# Redesigning an antibody Fv against a Vibrio HigA2-like protein

The target is a HigA2-like helix-turn-helix domain-containing protein from Vibrio: MNDEKIKQELQKIIKNEYDCSKLVQREFAELLCKKQSRLCGILNNSIGTISISSLLDLVIKIGWKVETKSNSTSRYGFTLKRDSEKYREWKKGVAKMKRLRTAKTT

The starting Fv, with each chain numbered sequentially (residues prefixed H: are heavy chain, L: light chain, and unprefixed ones the target's): VH: EVQLVESGGGLVRPGRSLRLSCTVSGFTVSDYDMSWVRQAPGKGLEWISFIDNDIDDPTKEYAASVKGRFTISRDDSKNIAYLQMNSLKTEDTAVYYCTRILWYISFGTEKGAFDVWGQGTTVTVSS VL: DIQMTQSPSSLSASVGDRVTITCRTSQDIKTYLAWYQQKPGKAPKLLIFDADTLQTGVPSRFSGSGSGTVFTLTISSLQPEDFAAYYCQQAFEKPWTFGQGTRLEIK

Folding the sequences together gives this model.
């Protein structure tokens, strides 16, 4: 699998989490500790200059962990398994962001 | 050590109810999605129910064979999952396994497998 | 629902043999397939997920391959503890469905 396909798959994970979170881009970027302009690029398929390492860092913050494949049929690759504790912390952060939005609008 | 222990099985007559419990140790149930899978005597495996770990309103799903009769639930404070089985039929006779979901990414798509299973509890529905 | 058909339904083999079990699906499920081992009187154990990825702690003599509608589980050198039933499971969509199982017996 080439670098562009890996980037596209990592981007898809981030896009799906953004969609499921129901946060606006500014809130999602704040939770990831990234500038909104970088997130906008990721969400709008402008990933050519973004490193695989940078995309993996975001996926890890969302609650995935990287494990190397340990089977005899693969000399390269990794798998992403749910890091359940980090994911629950991520979901708590999403909920907190929504509460702060509601408090400000009232 | 990660462990699931099912209980509450037994012999019941058709039309009756049972509640199965799944007691969890070695991990926090509130971090995981859970399922029930059953195996009729001498037969293969059948997924029957799923519950996610959403804090406020967990999503629950059922196989057609049990929908409307069985209810999955969880009590995260007690580290327990439940399966309430109502209107039992003879075809519900099986060993019932509580399972934990391993979620993984296959290049952008989240998919599940059953990575931890309990020892099972036997439910026999007979006249 | 996605139908899963394993072949063979049973086979006899000797320690040290190489065996292959096939799972066929009623529709394209990409790579979203898992394999389980079940010893008599015991709960199933996850061996492989995503068609070819070994679960942690599973011996390297187990391997999986395939995509689309045909998948294989291979055991490269049978050990005494490998005599069990084997099930495939599709993870493409609910209801998640299993193959009917393959029983591997000592010859």
């Amino acid at each position: 699998m080439n670098d562009e396909k890996i980037k596209q798959e990592l981007q898809k994970i981030i896009k799906n989490e953004y969609d499921c979170s129901k946060l606006v881009q500014r809130e999602f970027a704040e939770l990831l500790c990234k500038k909104q302009s970088r997130l906008c690029g990721i969400l709008n398929n402008s990933i050519g200059t973004i490193s695989i390492s940078s995309l993996l860092d975001l996926v890890i913050k969302i609650g995935w962990k990287v494990e190397t494949k340990s089977n005899s049929t693969s000399r390269y690759g990794f798998t992403l398994k749910r890091d359940s504790e980090k994911y629950r912390e991520w979901k708590k952060g999403v909920a907190k962001m929504k509460r702060l939005r509601t408090a400000k609008t009232t | 050590e990660v462990q699931l222990v099912e209980s509450g099985g037994g012999l019941v007559r058709p039309g009756r109810s049972l509640r199965l419990s799944c007691t969890v140790s070695g991990f926090t149930v509130s971090d995981y999605d859970m399922s029930w899978v059953r195996q009729a005597p001498g037969k293969g495996l059948e997924w029957i129910s799923f519950i996610d770990n959403d804090i406020d309103d967990p999503t629950k799903e059922y196989a057609a064979s049990v929908k409307g009769r069985f209810t999955i639930s969880r009590d995260d404070s007690k580290n327990i999952a439940y399966l309430q089985m109502n209107s039992l039929k003879t075809e519900d006779t099986a060993v019932y396994y509580c399972t934990r979901i391993l979620w993984y990414i296959s290049f952008g798509t989240e998919k599940g497998a059953f990575d931890v299973w309990g020892q099972g509890t036997t439910v026999t529905v007979s006249s | 629902d996605i139908q899963m058909t394993q072949s063979p339904s049973s086979l006899s083999a000797s320690v040290g043999d190489r065996v292959t079990i096939t799972c066929r699906t009623s529709q394209d499920i990409k790579t979203y397939l898992a394999w389980y081992q079940q010893k008599p009187g015991k709960a199933p154990k996850l061996l492989i997920f995503d068609a070819d990825t070994l679960q942690t702690g599973v011996p390297s003599r187990f391997s999986g391959s395939g995509s689309g509608t045909v998948f294989t589980l291979t055991i490269s050198s049978l050990q005494p503890e490998d005599f069990a039933a084997y099930y495939c499971q599709q993870a493409f969509e609910k209801p998640w469905t299993f193959g009917q199982g393959t029983r591997l017996e000592i010859k």

All structures and binding effects here are computed predictions, with no experimental measurements behind them.

## Design 1

With tryptophan in place of H:Asn53, glutamine in place of L:Leu54 and lysine in place of L:Thr56, does the Fv still hold the target as well? No, its predicted hold is far weaker.

In CDR-H2, H:Asn53 hydrogen-bonds to Lys91. In CDR-L2, L:Leu54 has no lasting contact, and L:Thr56 grazes Glu67 and Lys81. The variant cannot be placed reliably on the target. Tryptophan cannot accept that hydrogen bond and lysine might repel Lys81, but neither is tested alone. The starting Fv remains the reference, our best design so far.

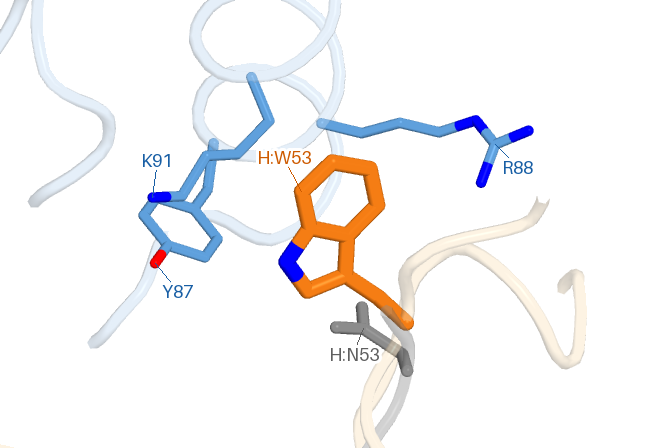
Tryptophan in place of H:Asn53 near Tyr87, Arg88 and Lys91, with the old side chain gray, the new orange and target residues blue. Here and below, any dashes link polar atoms that lie close in one sampled model; some don't hold up in repeat predictions, and the text doesn't count them.

## Design 2

What would you expect from arginine in place of H:Gly108 and phenylalanine in place of H:Thr109? They probably weaken binding greatly.

In CDR-H3, the H:Gly108 backbone hydrogen-bonds to Glu9, while H:Thr109 brushes Lys12. No dependable complex emerges after the replacements. Two large side chains may crowd the loop against this target helix, and both are dropped.

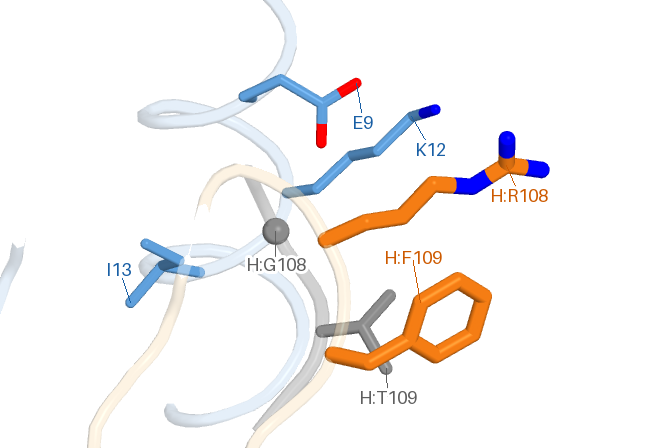
Arginine and phenylalanine in place of H:Gly108 and H:Thr109, near Glu9, Lys12 and Ile13.

## Design 3

Would aspartate in place of H:Glu110 compromise the hold? Yes, it is predicted to do so severely.

This CDR-H3 glutamate lies against Trp64 and forms a salt bridge with Arg82. Aspartate keeps the charge, yet leaves the binding arrangement uncertain. Perhaps its shorter chain brings a carboxylate where Trp64 prefers nonpolar contact. Glutamate stays.

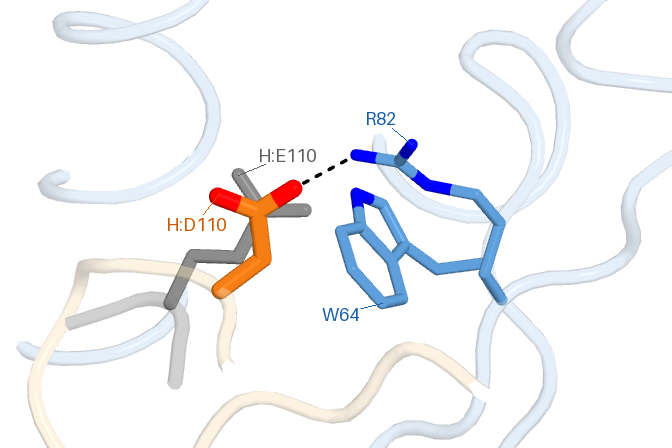
Aspartate in place of H:Glu110, beside Trp64 and Arg82.

## Design 4

Is aspartate in place of H:Ser106 an upgrade over the reference? No, it is a large predicted downgrade.

The serine, also in CDR-H3, has no consistent target contact, and the variant has no trustworthy placement, so contacts do not explain the loss. The reference stands.

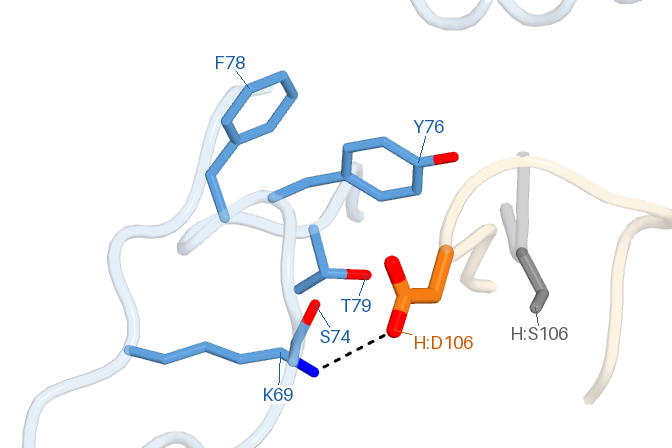
Aspartate in place of H:Ser106, with Lys69, Ser74, Tyr76, Phe78 and Thr79.

## Design 5

Do serine in place of H:Asn53 and glycine in place of H:Phe107 hurt or help? Together they help predicted binding.

Serine keeps the hydrogen bond to Lys91. The CDR-H3 phenylalanine only skims Glu9, and glycine skims Glu9 and Lys12. Elsewhere, H:Asp31 stops resting on Ser84 and H:Gly108 loses its bond to Glu9. These contacts do not account for the gain, and neither replacement can take sole credit. Both enter the new reference.

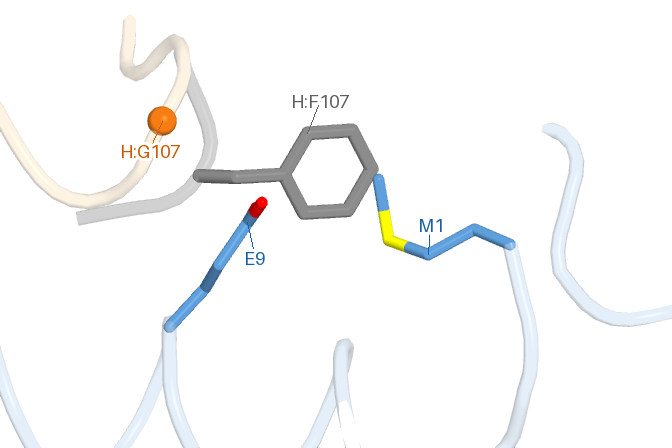
Glycine in place of H:Phe107, with Met1 and Glu9.

## Design 6

If glycine in place of H:Tyr104, methionine in place of H:Ile105 and isoleucine in place of L:Thr53 were the only differences, would binding remain the same? No, it is expected to fall sharply.

H:Ile105 nestles against Ile13, Trp64 and Leu80, and pairs its backbone with that of Leu80. H:Tyr104 lightly touches Trp64 and the strand from Thr79 to Lys81, while L:Thr53 grazes Lys69. The variant finds no convincing fit. Glycine might loosen the backbone pairing, or methionine might be too long for the patch. None of the three is kept.

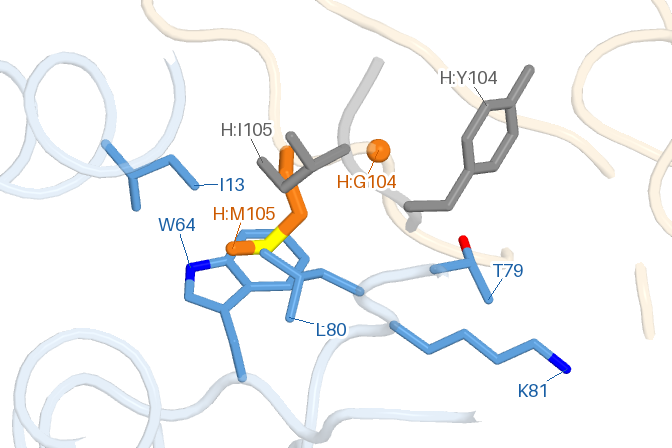
Glycine and methionine in place of H:Tyr104 and H:Ile105, overlaid on the earlier pose near Ile13, Trp64, Thr79, Leu80 and Lys81.

## Design 7

Does the Fv hold on as well with glycine in place of H:Asp54 and valine in place of H:Gly108? No, the predicted hold is much poorer.

H:Asp54 in CDR-H2 makes no regular contact, whereas H:Gly108 skirts Glu9, Lys12, Ile13 and Asn16. The variant's position is unresolved. Branched valine may not fit along that helix, though the other replacement could contribute. The reference is unchanged.

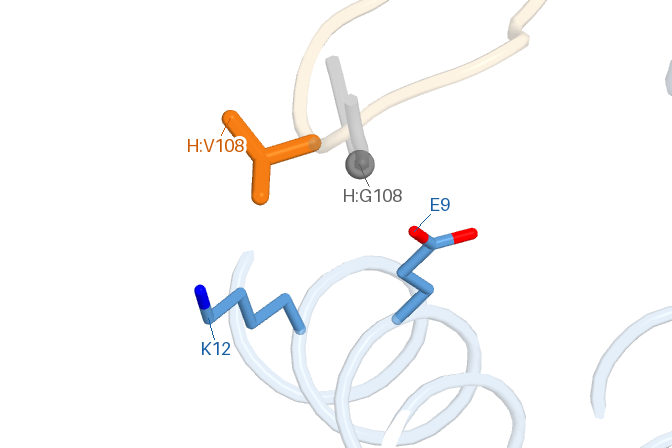
Valine in place of H:Gly108, near Glu9 and Lys12.

## Design 8

What would you expect tryptophan in place of L:Thr56 to do? It probably weakens binding a great deal.

The threonine only brushes Glu67 and Lys81, and with tryptophan no reliable complex forms in the prediction. This charged edge may suit a small polar side chain better than a bulky ring, so threonine stays.

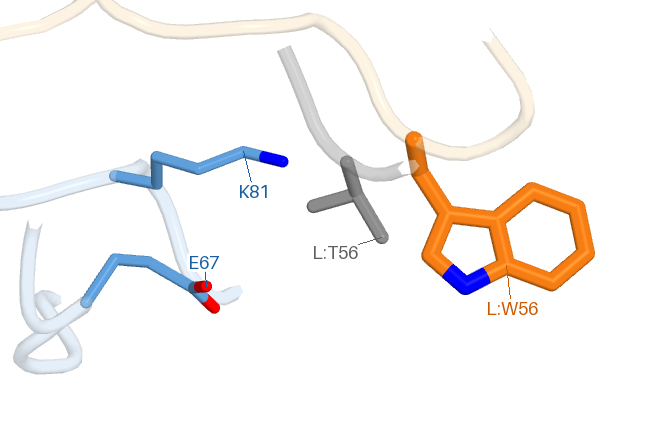
Tryptophan in place of L:Thr56, near Glu67 and Lys81.

## Design 9

Would asparagine in place of H:Asp31 compromise the hold? That is unlikely, as the predicted hold tightens.

This CDR-H1 aspartate forms a salt bridge with Arg88 but also sits near the negative Glu85. Neutral asparagine gives up the bridge, keeps the backbone hydrogen bond to Ser84 and now rests against that serine. Relief from repulsion, with closer packing, plausibly outweighs the lost attraction. This becomes the reference.

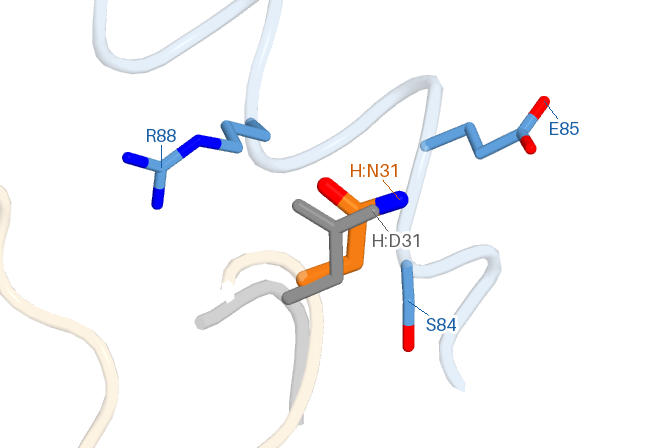
Asparagine in place of H:Asp31, beside Ser84, Glu85 and Arg88.

## Design 10

Is alanine in place of H:Gly108 an upgrade? No, it is a steep predicted downgrade.

Of the glycine's light contacts with Glu9, Lys12, Ile13 and Asn16, alanine retains only Asn16. H:Thr109 leaves Lys12, and both L:Phe49 and L:Gln55 let go of Lys81. Contacts appear elsewhere, with H:Asn31 against Arg88, H:Tyr104 against Thr79 and a salt bridge from L:Asp50 to Lys69, but they do not compensate. One methyl group seems enough to shift the interface, suggesting that the loop needs glycine's small size or backbone freedom. Glycine stays.

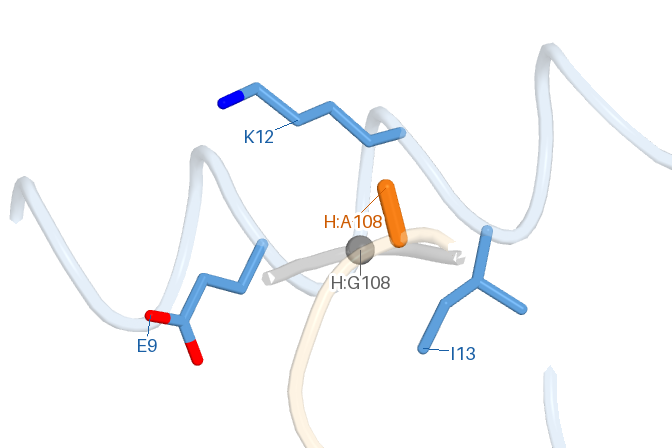
Alanine in place of H:Gly108, near Glu9, Lys12 and Ile13.

## Design 11

Do tyrosine in place of H:Ser30, tryptophan in place of H:Ser53 and arginine in place of H:Glu110 hurt or help? They hurt predicted binding badly.

Both serines hydrogen-bond to Arg88 through their backbones, and H:Ser53 also bonds to Lys91. H:Glu110 meets Trp64 and Arg82. The variant settles into no clear arrangement. The rings could crowd Arg88, and the new arginine could repel Arg82, but we cannot separate these effects. All three are discarded.

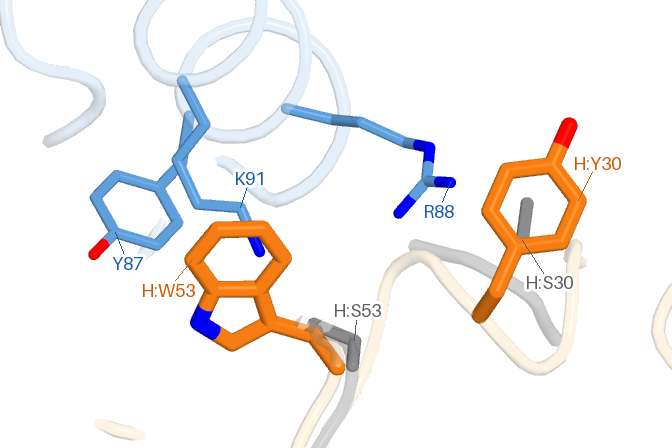
Tyrosine and tryptophan in place of H:Ser30 and H:Ser53, overlaid on the earlier pose near Tyr87, Arg88 and Lys91.

## Design 12

If alanine in place of H:Ile105 were the only difference, would binding remain the same? No, it is predicted to increase.

Alanine still meets Ile13, Trp64 and Leu80 and preserves the backbone pairing with Leu80, although H:Trp103 no longer leans on Trp64. With no contact gained, the cause is uncertain. The hydrophobic patch may be shallow enough that a methyl group fits more comfortably. Alanine joins the reference.

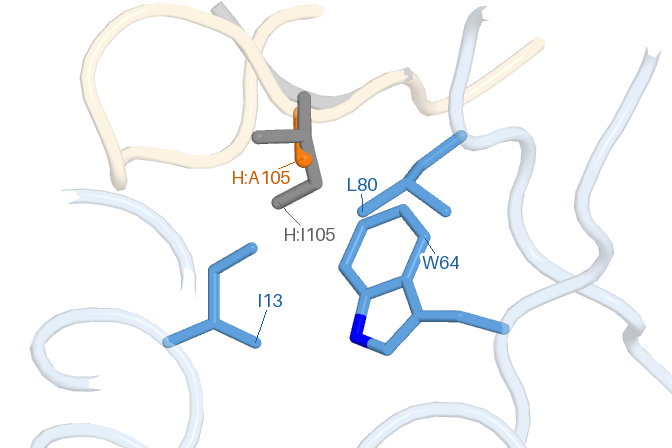
Alanine in place of H:Ile105, with Ile13, Trp64 and Leu80.

## Design 13

Does the hold stay as good with arginine in place of H:Tyr32 and aspartate in place of H:Gly108? No, it is modelled as far weaker.

H:Tyr32 in CDR-H1 rests on Ser84, and the H:Gly108 backbone now hydrogen-bonds to Asn16. The variant cannot be positioned with confidence. Losing the glycine may suffice, given design 10, so we learn little about arginine. Neither is carried forward.

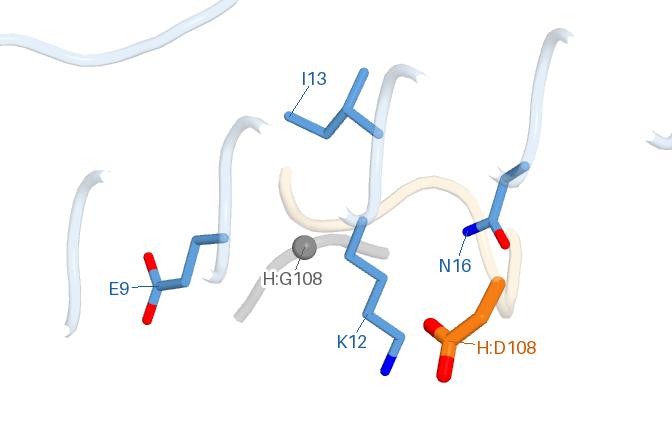
Aspartate in place of H:Gly108, overlaid on the earlier pose near Glu9, Lys12, Ile13 and Asn16.

## Design 14

What would you expect from leucine in place of H:Tyr104 and isoleucine in place of L:Thr56? They probably weaken binding greatly.

The tyrosine lightly touches Trp64, Leu80 and Lys81, and the threonine Glu67 and Lys81. The variant's binding geometry is unclear, and such slight contacts hardly explain the loss. Both positions also changed in earlier unfavorable designs, so either may matter. The reference stands.

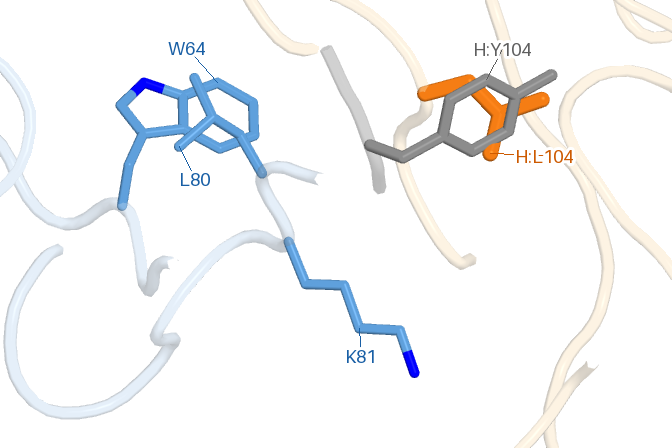
Leucine in place of H:Tyr104, overlaid on the earlier pose near Trp64, Leu80 and Lys81.

## Design 15

Would glutamate in place of H:Ser30, threonine in place of H:Glu110 and glutamate in place of L:Phe92 compromise the hold? Probably not, since the predicted hold tightens.

H:Glu30 keeps the backbone bond to Arg88 and adds packing and a salt bridge there. H:Thr110 stays against Trp64 without the bridge to Arg82, and H:Trp103 now leans on Arg82. Position L:92 in CDR-L3 makes no persistent contact before or after. L:Thr53 gains a hydrogen bond to Lys69 as L:Asp52 loses its salt bridge to it.

The new charge pairing at Arg88 is a plausible contributor, though no replacement is isolated. The Arg82 bridge appears dispensable here, so its loss alone may not explain design 3. All three are kept.

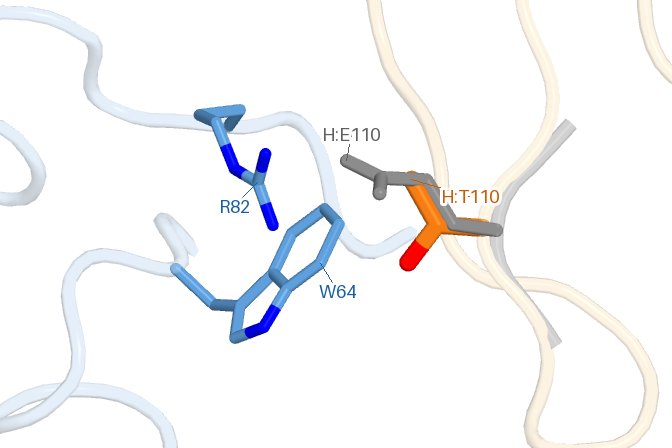
Threonine in place of H:Glu110, beside Trp64 and Arg82.

## What this target wants from a binder

Design 15 is the best overall, with a confidently modelled interface and far better predicted binding than the start. It carries H:Glu30, H:Asn31, H:Ser53, H:Ala105, H:Gly107, H:Thr110 and L:Glu92.

Its sequence is: VH: EVQLVESGGGLVRPGRSLRLSCTVSGFTVENYDMSWVRQAPGKGLEWISFIDSDIDDPTKEYAASVKGRFTISRDDSKNIAYLQMNSLKTEDTAVYYCTRILWYASGGTTKGAFDVWGQGTTVTVSS VL: DIQMTQSPSSLSASVGDRVTITCRTSQDIKTYLAWYQQKPGKAPKLLIFDADTLQTGVPSRFSGSGSGTVFTLTISSLQPEDFAAYYCQQAEEKPWTFGQGTRLEIK

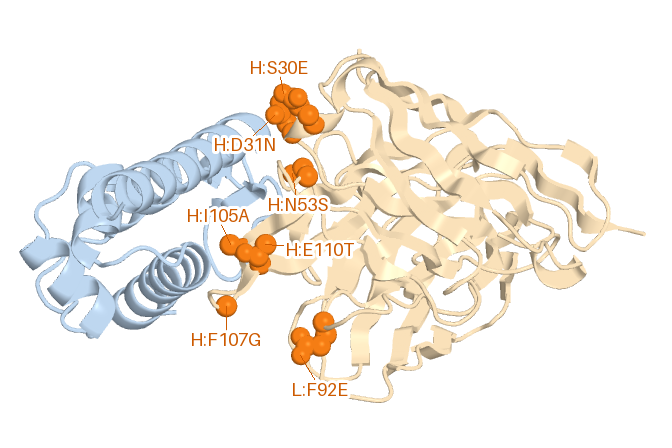
The final complex, with the target pale blue, the binder pale orange and side chains that differ from the start as orange spheres.

The predictions favor a CDR-H3 that pairs with the target's strand, backbone to backbone, through H:Trp103 at Arg82 and H:Ala105 at Leu80. They favor a small nonpolar side chain at H:105 for the patch of Ile13, Trp64 and Leu80, and glycine at H:108 beside Asn16. At H:110, contact with Trp64 persists in the better designs, while a negative charge seems optional.

Along the helix bearing Ser84, Glu85 and Arg88, the placement of charge appears to matter. Neutral asparagine is favored at H:31 near Glu85, and the best design meets Arg88 with glutamate at H:30 and the backbone of a small polar residue at H:53.

The target's other basic residues also find partners. H:Leu102, framework L:Phe49 and L:Gln55 engage Lys81, L:Thr53 bonds to Lys69, and L:Asp50 and L:Asp52 form salt bridges with Arg75.

The predictions argue against even alanine at H:108, aspartate at H:106 or H:110, and tryptophan at L:56. Tryptophan at H:53 and replacements of H:Tyr104 also look best avoided, though they were tried only in combination.